# A minibinder against a bacterial ABC transporter ATP-binding protein

Target sequence: MSEQPSAQAVAPGPQAETQVATQSDKILDVKDLHTYFFTDLGVARALNGVTYSIPREKVLGVVGESGCGKSVTALSIMQLVQPPGRIVRGEIVLHRQTGKGEEDVVITHLDRHSAEMRRIRGAEIAMIFQEPMTSLNPVYTIGAQIMEAVLLHHDVDKAEARARAIRMLDRVGMPSPEIVVDQYPHQISGGMRQRAMIALALSCSPSLLIADEPTTALDVTTEAQILDLMRELQHDIGMSIMFITHDLGVIAQMADEVVIMYLGRIVEQSPVVPLFYDPKHPYTKALLRSIPHISAERNKERLQPIRGVVPNPYSRISGCPFHPRCDSFMPGVCDVKVPGVTRLDDNRTVRCFLYSDRVEENNEQPS

Starting binder: MKEEEREKVKKVMKLIHKFMVEEGRAVAFGFKEEYKELQESIDSDFDEFLKALGNFLKKASYYEDDEEIEKLKEAAS

The predicted pose of the binder on its target:
């Protein structure tokens, strides 16, 4: 089945030649990504035409409720989708900077076992997780694990690798880094394990960090400290971050740009400030109203949780996937066709019939 | 857990570390739940460790050939 070629959405009035922002402005592009799971229960369409870009040396927030496709997107980028899951359509492009210029790597064309994919997973794109022990091996000291990354990427002896490990631990705010370097993960606190995980991820000198809910298990004070640390490191190093979370409050602190994901689709994309001041999609509006701190300042009404629950990935919803939970539902419109992408001004898009009549042009409908 | 069983656990965990480093550390995202369960079993009895290892190896087989998977099994035997 052929896809239509990438169609440029032309806003009324401009003309303009389509000038794609230079590829050097983005570290990674996700283009029309479809990832399906072919199970005994049927086909779960976890990702249904996901398109977005990660800006170079900035933070992209990826936001949505549990089960919306955030983690499957990260699995797809890293080529870790396992049977019965498969990337059935779309491309993922890493815009690598080299000493001699830019090199584009189409990750979706790589064999997941290839040496190139292993180098990407090993150094170019790092991940941190909600649980630090996902990254830490309990039978090695903290220092040994960091030194291994240093020795892989730099031509230094063990004494220098150790000194660099201590400096990285100090940089992430580890108390007594010269002691912690010789300790095992079980000998340090949970907050110290978080900092050790970050230190290890950064020791590969990655161009992109994917952070998967890295603060959800932390108390409020520790969360604030880790988020501040991550922002400082991002600015100092100049790396790009894809920050996955369900918490728009965290996004207000961390992100430069935001994508809002619902049932495997990007329903709104925006710079962070306009998203908070003028959310466009009803789902985005509902998410913002459910956050106590933000809701209280913008609206003196009581906090309102989002109505209903996220449907499972096998759900067969006619029309806009959000319409059963939508306060702006238009009968005969939202329950008939899936909204297409409407381009708004100033680097914003939205999938909602409030803003245009555009219909999703894909022949395959969700469920 | 017997002393010899603890040495087998340590050897298996070192082989898993080498595997993850060779595949790229981010590969852990593909089996984070299985790896978490394995780590939680290290101080349990050896039968629980072997069960968690079996679940981990099912996931790991998508990334390594049968020879590397057999090395892990042999280290645990």

All structures and binding effects described here were predicted by computation rather than measured at the bench.

## Step 1: Val30 and Trp63

With valine in place of Gly30 and tryptophan in place of Tyr63, the modelled interaction got stronger, and this design became the running best. Gly30, in the binder's second helix, had only grazed the target, whereas valine packed against its Leu80 and Gln82. In the third helix, tryptophan gave up tyrosine's hydrogen bonds to those same residues but stayed against Leu80 and reached the target's Arg112, His113 and Arg121. Both larger side chains probably buried more surface, though their contributions could not be separated.

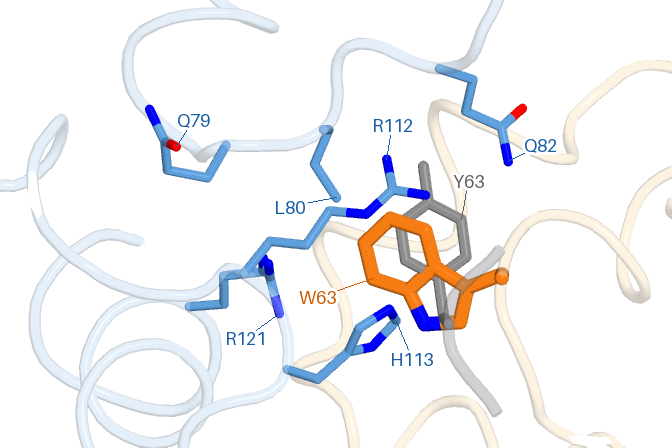
Tryptophan in place of Tyr63 near target Leu80, Arg112, His113 and Arg121, with the old side chain gray, the new one orange and target residues blue. Each close-up shows one of several predicted models, with close polar atoms joined by dashes; the text follows the consensus of the predictions, so the two can differ.

## Step 2: Lys64

Lysine in place of Glu64 gave a better predicted binder and was carried forward. The glutamate, in a binder loop, had made no lasting contact, and lysine sat near the target's Arg118, a like charge that would ordinarily repel it. Elsewhere, the binder's Tyr35 gained a hydrogen bond to the backbone of target Leu136, while Trp63 lost its backbone bond to target His113. The contacts did not readily explain the gain.

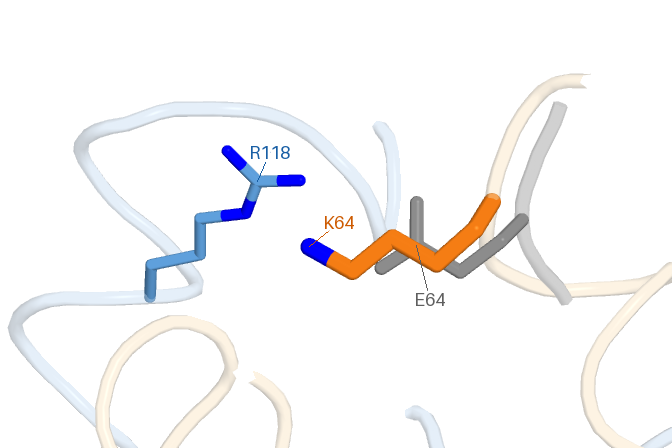
Lysine in place of Glu64, with target Arg118.

## Step 3: Phe18 and Val23

Phenylalanine in place of Lys18, together with valine in place of Glu23, was predicted to be severely damaging. The variant could not be placed reliably on the target. In the running best, both positions lay in the first helix, where Lys18 had no steady partner but Glu23 formed salt bridges with the target's Arg118 and Arg121. Valine cannot pair with arginine that way, a plausible cause, although the phenylalanine may also have mattered.

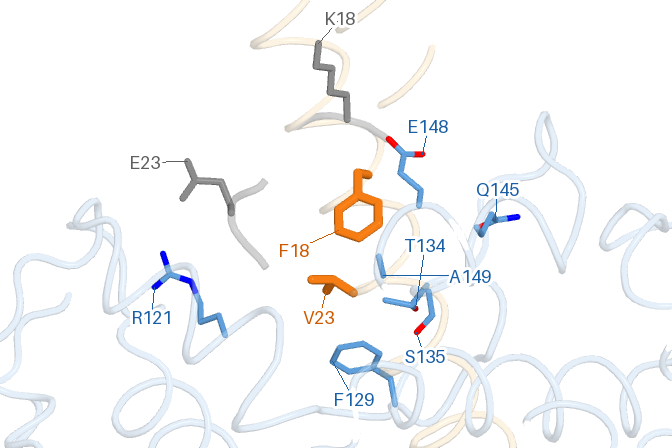
Valine in place of Glu23 and phenylalanine in place of Lys18, overlaid on the earlier pose near target Arg121, Thr134 and Glu148.

## Step 4: Arg10, Leu14 and Leu62

Arginine in place of Lys10, leucine in place of Lys14 and leucine in place of Tyr62 made the modelled interaction much weaker. Position 10 had hardly been engaged, and Leu14 lay against the target's Tyr140 as lysine had. The clearer change was at position 62, which no longer packed on target Pro83 and whose backbone hydrogen bond shifted from target Arg112 to His113. Losing the ring against proline may have contributed, but no substitution was isolated.

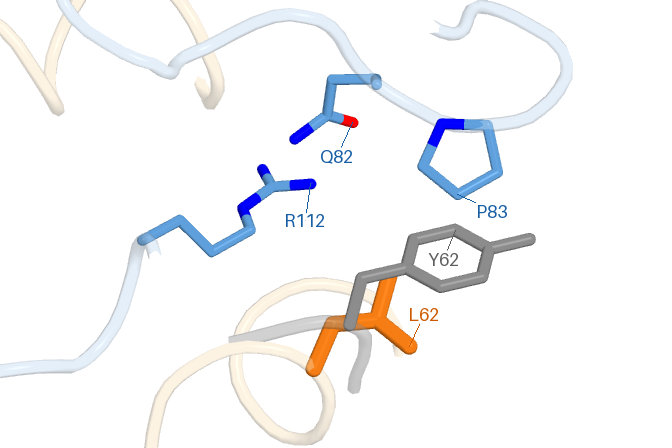
Leucine in place of Tyr62, with target Gln82, Pro83 and Arg112.

## Step 5: Phe24, Tyr59 and Pro62

The design with phenylalanine in place of Gly24, tyrosine in place of Lys59 and proline in place of Tyr62 was a far poorer predicted binder. No dependable arrangement of the complex emerged. Gly24 had occupied the loop between the first two helices, skimming the target's Arg118, Arg121 and Gly122, perhaps with no room for a ring. Lys59 had only brushed target Gln82. Proline, which lacks a backbone amide hydrogen, could also have disturbed the third helix.

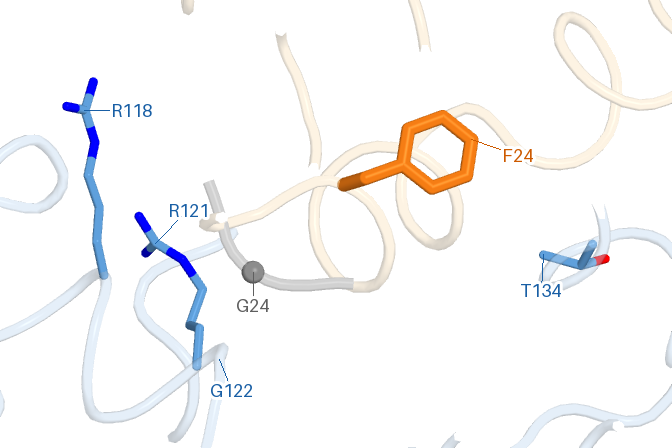
Phenylalanine in place of Gly24, overlaid on the earlier pose near target Arg118, Arg121 and Gly122.

## Step 6: Gln64

With glutamine in place of Lys64, the binder was predicted to bind more weakly, so lysine stayed. Glutamine removed the like-charge encounter with the target's Arg118 and made no steady contact of its own. Lysine had now outperformed both an acidic and a neutral residue here, for reasons the contacts did not reveal.

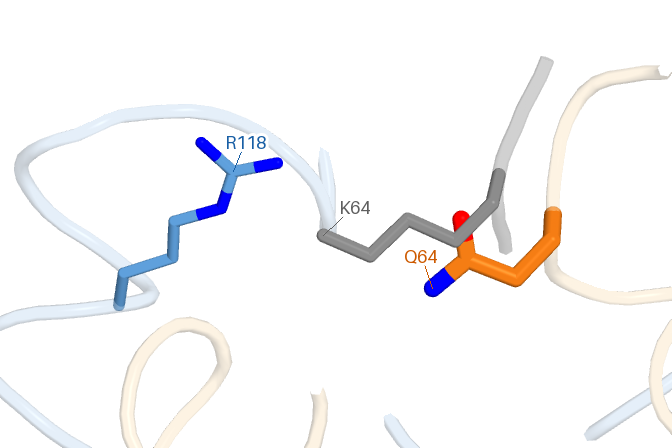
Glutamine in place of Lys64, with target Arg118.

## Step 7: Phe17

Phenylalanine in place of His17 was predicted to be tolerated, with no clear gain, and the running best stood. Histidine, in the first helix, had packed on the target's Tyr140 and Glu148 and hydrogen-bonded to the latter. Phenylalanine lost that bond but extended its packing to target Asn137 and Gln145, while the binder's Phe29 slipped off target Met127. The gains and losses apparently balanced.

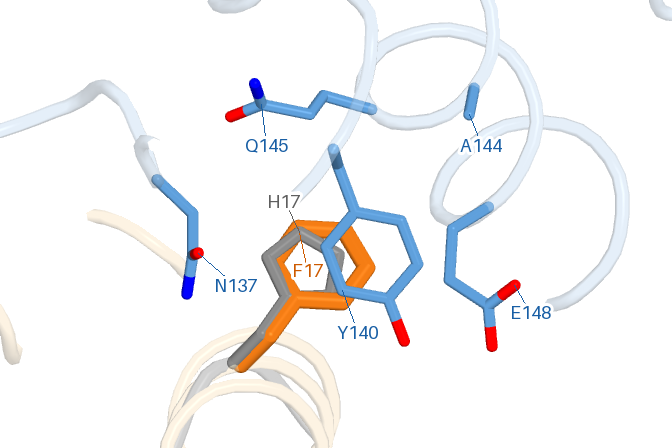
Phenylalanine in place of His17, with target Asn137, Tyr140, Gln145 and Glu148.

## Step 8: Ile27

Isoleucine in place of Val27 left the modelled interaction essentially unchanged and was not kept. Both side chains are branched and nonpolar, and both rested on the target's Leu80 from the second helix. The extra carbon found no new partner.

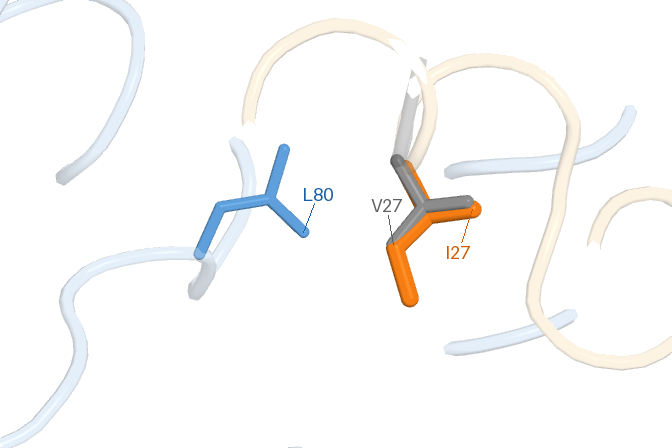
Isoleucine in place of Val27, with target Leu80.

## Step 9: Pro30 and Leu59

Proline in place of Val30 and leucine in place of Lys59 yielded a poorer predicted binder. Proline kept valine's contacts with the target's Leu80 and Gln82 and added Leu75, while position 59 remained marginal. However, the binder's Ala28 left target Thr134, and Tyr35 and Tyr62 each lost a hydrogen bond. Proline may have distorted the second helix enough to outweigh its extra packing.

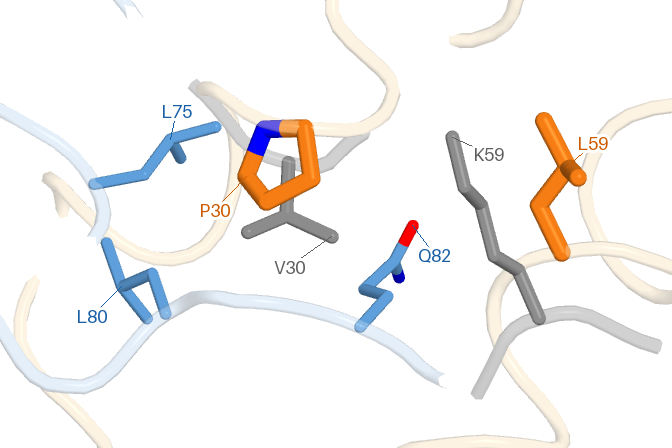
Proline in place of Val30 and leucine in place of Lys59, with target Leu75, Leu80 and Gln82.

## Step 10: Asn27

The modelled interaction got much weaker with asparagine in place of Val27. The polar amide scarcely reached the target's Leu80. Nearby binder residues picked up some new packing, but Glu23 and Arg25 lost hydrogen bonds to target Arg121 and Gln145, respectively. Since isoleucine had been tolerated, this lone substitution suggested that Leu80 needs a nonpolar partner here.

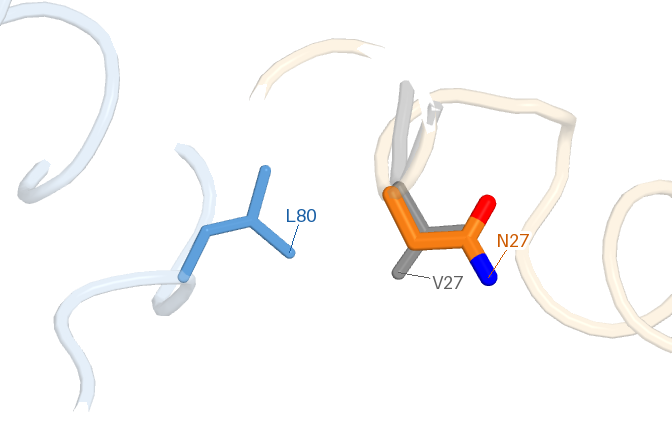
Asparagine in place of Val27, with target Leu80.

## Step 11: Gln23, Glu36 and Arg62

Combining glutamine in place of Glu23, glutamate in place of Lys36 and arginine in place of Tyr62 was predicted to be damaging. Glutamine preserved the backbone hydrogen bond to the target's Arg121 but, being uncharged, lost the salt bridges to Arg118 and Arg121. Arg62 left target Pro83 and only skirted Arg112, and position 36 had no steady contact before or after. The missing charge pairing was a likely, though unproven, contributor.

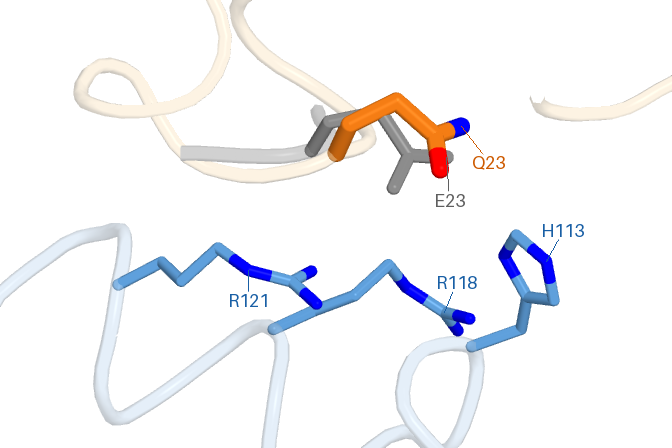
Glutamine in place of Glu23, with target His113, Arg118 and Arg121.

## Step 12: Ala21, Ile23 and Leu63

With alanine in place of Val21, isoleucine in place of Glu23 and leucine in place of Trp63, the design was predicted to bind far more weakly. Its position on the target was too uncertain to read contacts from. The substitutions shortened a side chain that had rested on target Glu148, removed the acid serving Arg118 and Arg121, and took away the broad ring spanning Leu80 and His113. Any of these could have been costly.

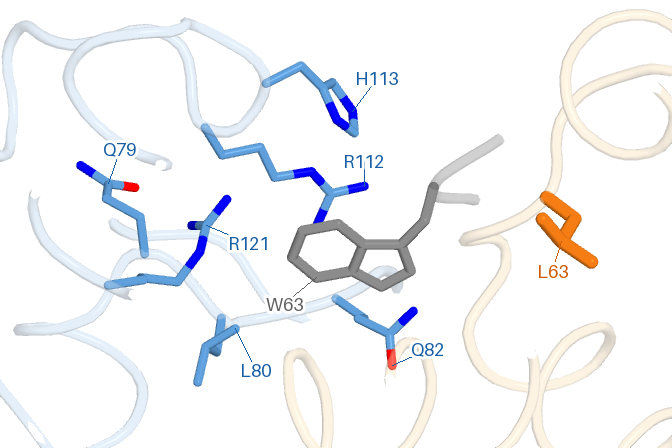
Leucine in place of Trp63, overlaid on the earlier pose near target Leu80, Arg112, His113 and Arg121.

## Step 13: Met10, Ala21 and Phe39

Methionine in place of Lys10, alanine in place of Val21 and phenylalanine in place of Gln39 produced a much poorer predicted binder. Methionine gained packing on the target's Val139, but alanine fell almost out of reach of Glu148. Gln39, in the second helix, had hydrogen-bonded to the backbone of target Met133 and Leu136. Phenylalanine still packed on Met133 and Pro138 but could not supply those bonds, which may have left backbone polar groups unsatisfied.

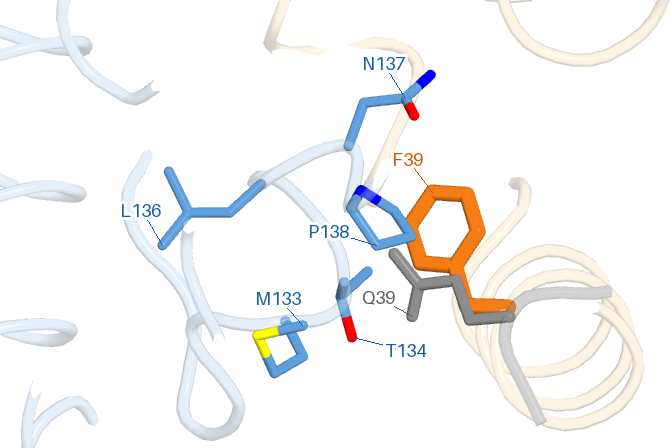
Phenylalanine in place of Gln39, with target Met133, Leu136 and Pro138.

## Step 14: Lys29 and Asp62

Lysine in place of Phe29 and aspartate in place of Tyr62 were predicted to be tolerated together, leaving the running best as it was. Lysine, in the second helix, lost phenylalanine's contacts with the target's Ser71 and Met127, but its chain still lay along Leu75 and Phe129, and its amino group formed a salt bridge with Asp212. Aspartate gave up the packing on target Pro83. A gain at one position may have offset a loss at the other, or both may have been neutral.

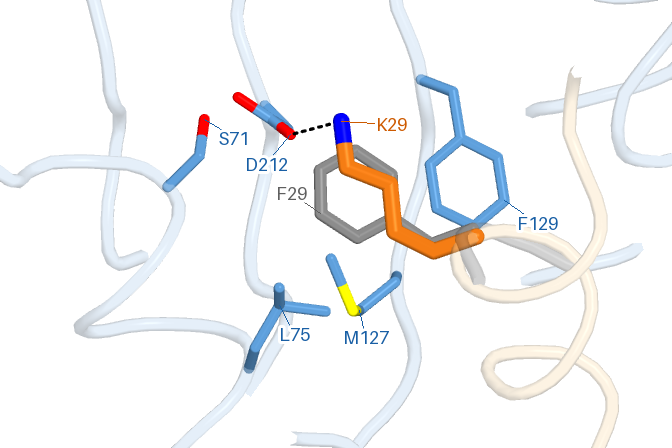
Lysine in place of Phe29, with target Leu75, Phe129 and Asp212.

## Step 15: Phe17, Pro26 and Lys29

Phenylalanine in place of His17, proline in place of Ala26 and lysine in place of Phe29 were predicted to be advantageous, and together they became the running best. Phe17 repeated its broader packing, and Lys29 again paired with the target's Asp212, this time with the binder's Tyr62 retained. Alanine had packed only on target Met127, whereas proline also reached Met78 and Arg121. Proline generally suits the start of a helix, as here, better than positions farther in. Phe17 alone had been neutral, which pointed toward Pro26, Lys29 or the combination.

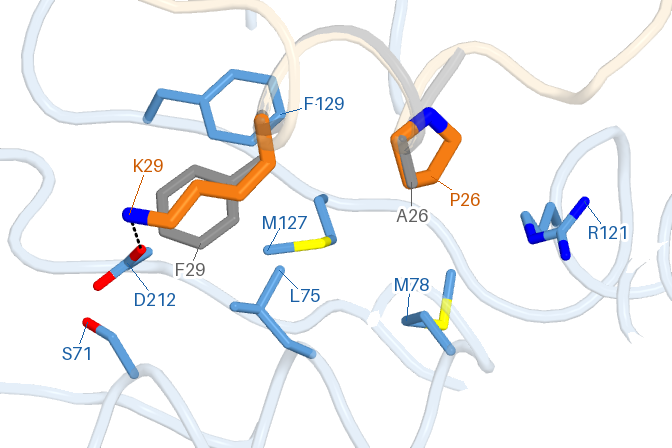
Lysine in place of Phe29 and proline in place of Ala26, with target Met78, Arg121, Met127 and Asp212.

## Step 16: Arg13 and Asn17

Arginine in place of Met13 and asparagine in place of Phe17 left the modelled interaction far weaker. Arginine stayed on the target's Val139 but lost methionine's packing on Pro138 and the backbone hydrogen bond to Asn137. Asparagine hydrogen-bonded to target Asn137 and Glu148 yet packed only on Tyr140, and the binder's Arg25 and Tyr35 also lost hydrogen bonds. The new polar contacts apparently could not replace the lost packing.

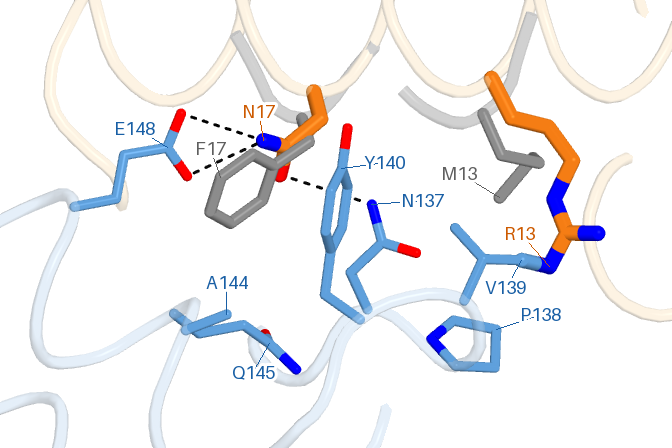
Asparagine in place of Phe17 and arginine in place of Met13, with target Asn137, Pro138, Val139, Tyr140 and Glu148.

## The final design

The overall best came from step 15 and carried Phe17, Pro26, Lys29, Val30, Trp63 and Lys64. It was a far better predicted binder than the start, with a confidently modelled interface.

Final binder: MKEEEREKVKKVMKLIFKFMVEEGRPVAKVFKEEYKELQESIDSDFDEFLKALGNFLKKASYWKDDEEIEKLKEAAS

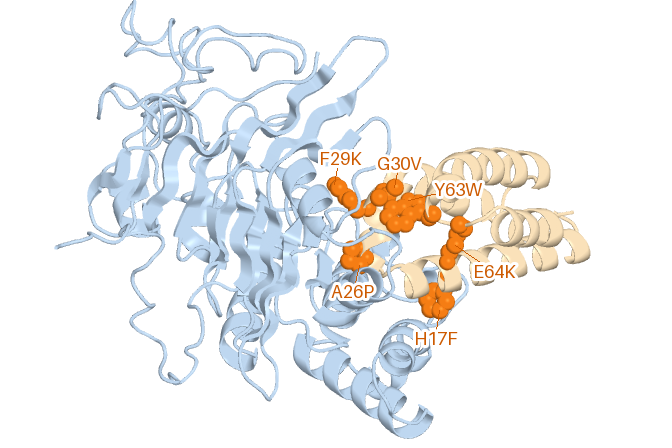
The final complex, with the target pale blue, the binder pale orange and side chains that differ from the start as orange spheres.

## What this target wants from a binder

The predictions favored nonpolar cover for the target's Leu80, supplied by binder valine or isoleucine at 27, valine at 30 and tryptophan at 63. Along the target's Asn137 to Glu148, they favored methionine at 13, a ring at 17 and valine at 21. Proline at 26 and tyrosine at 62 completed the packing, on target Met127 and Pro83 respectively.

The favored polar groups mostly had specific partners: binder Glu23 with target Arg118 and Arg121, binder Lys29 with target Asp212, and binder Arg25, Tyr35 and Gln39 with the target's backbone. Lysine was also preferred at 64, without an evident reason.

The predictions argued most directly against asparagine at 27 and against trading Lys64 for glutamate or glutamine. Evidence from combined substitutions, and therefore less certain, also weighed against removing the charge at 23, adding bulk at 24, putting proline at 30 or 62, shrinking 21 or 63, losing the hydrogen bonds at 39, and trading the packing at 13 and 17 for polar contacts.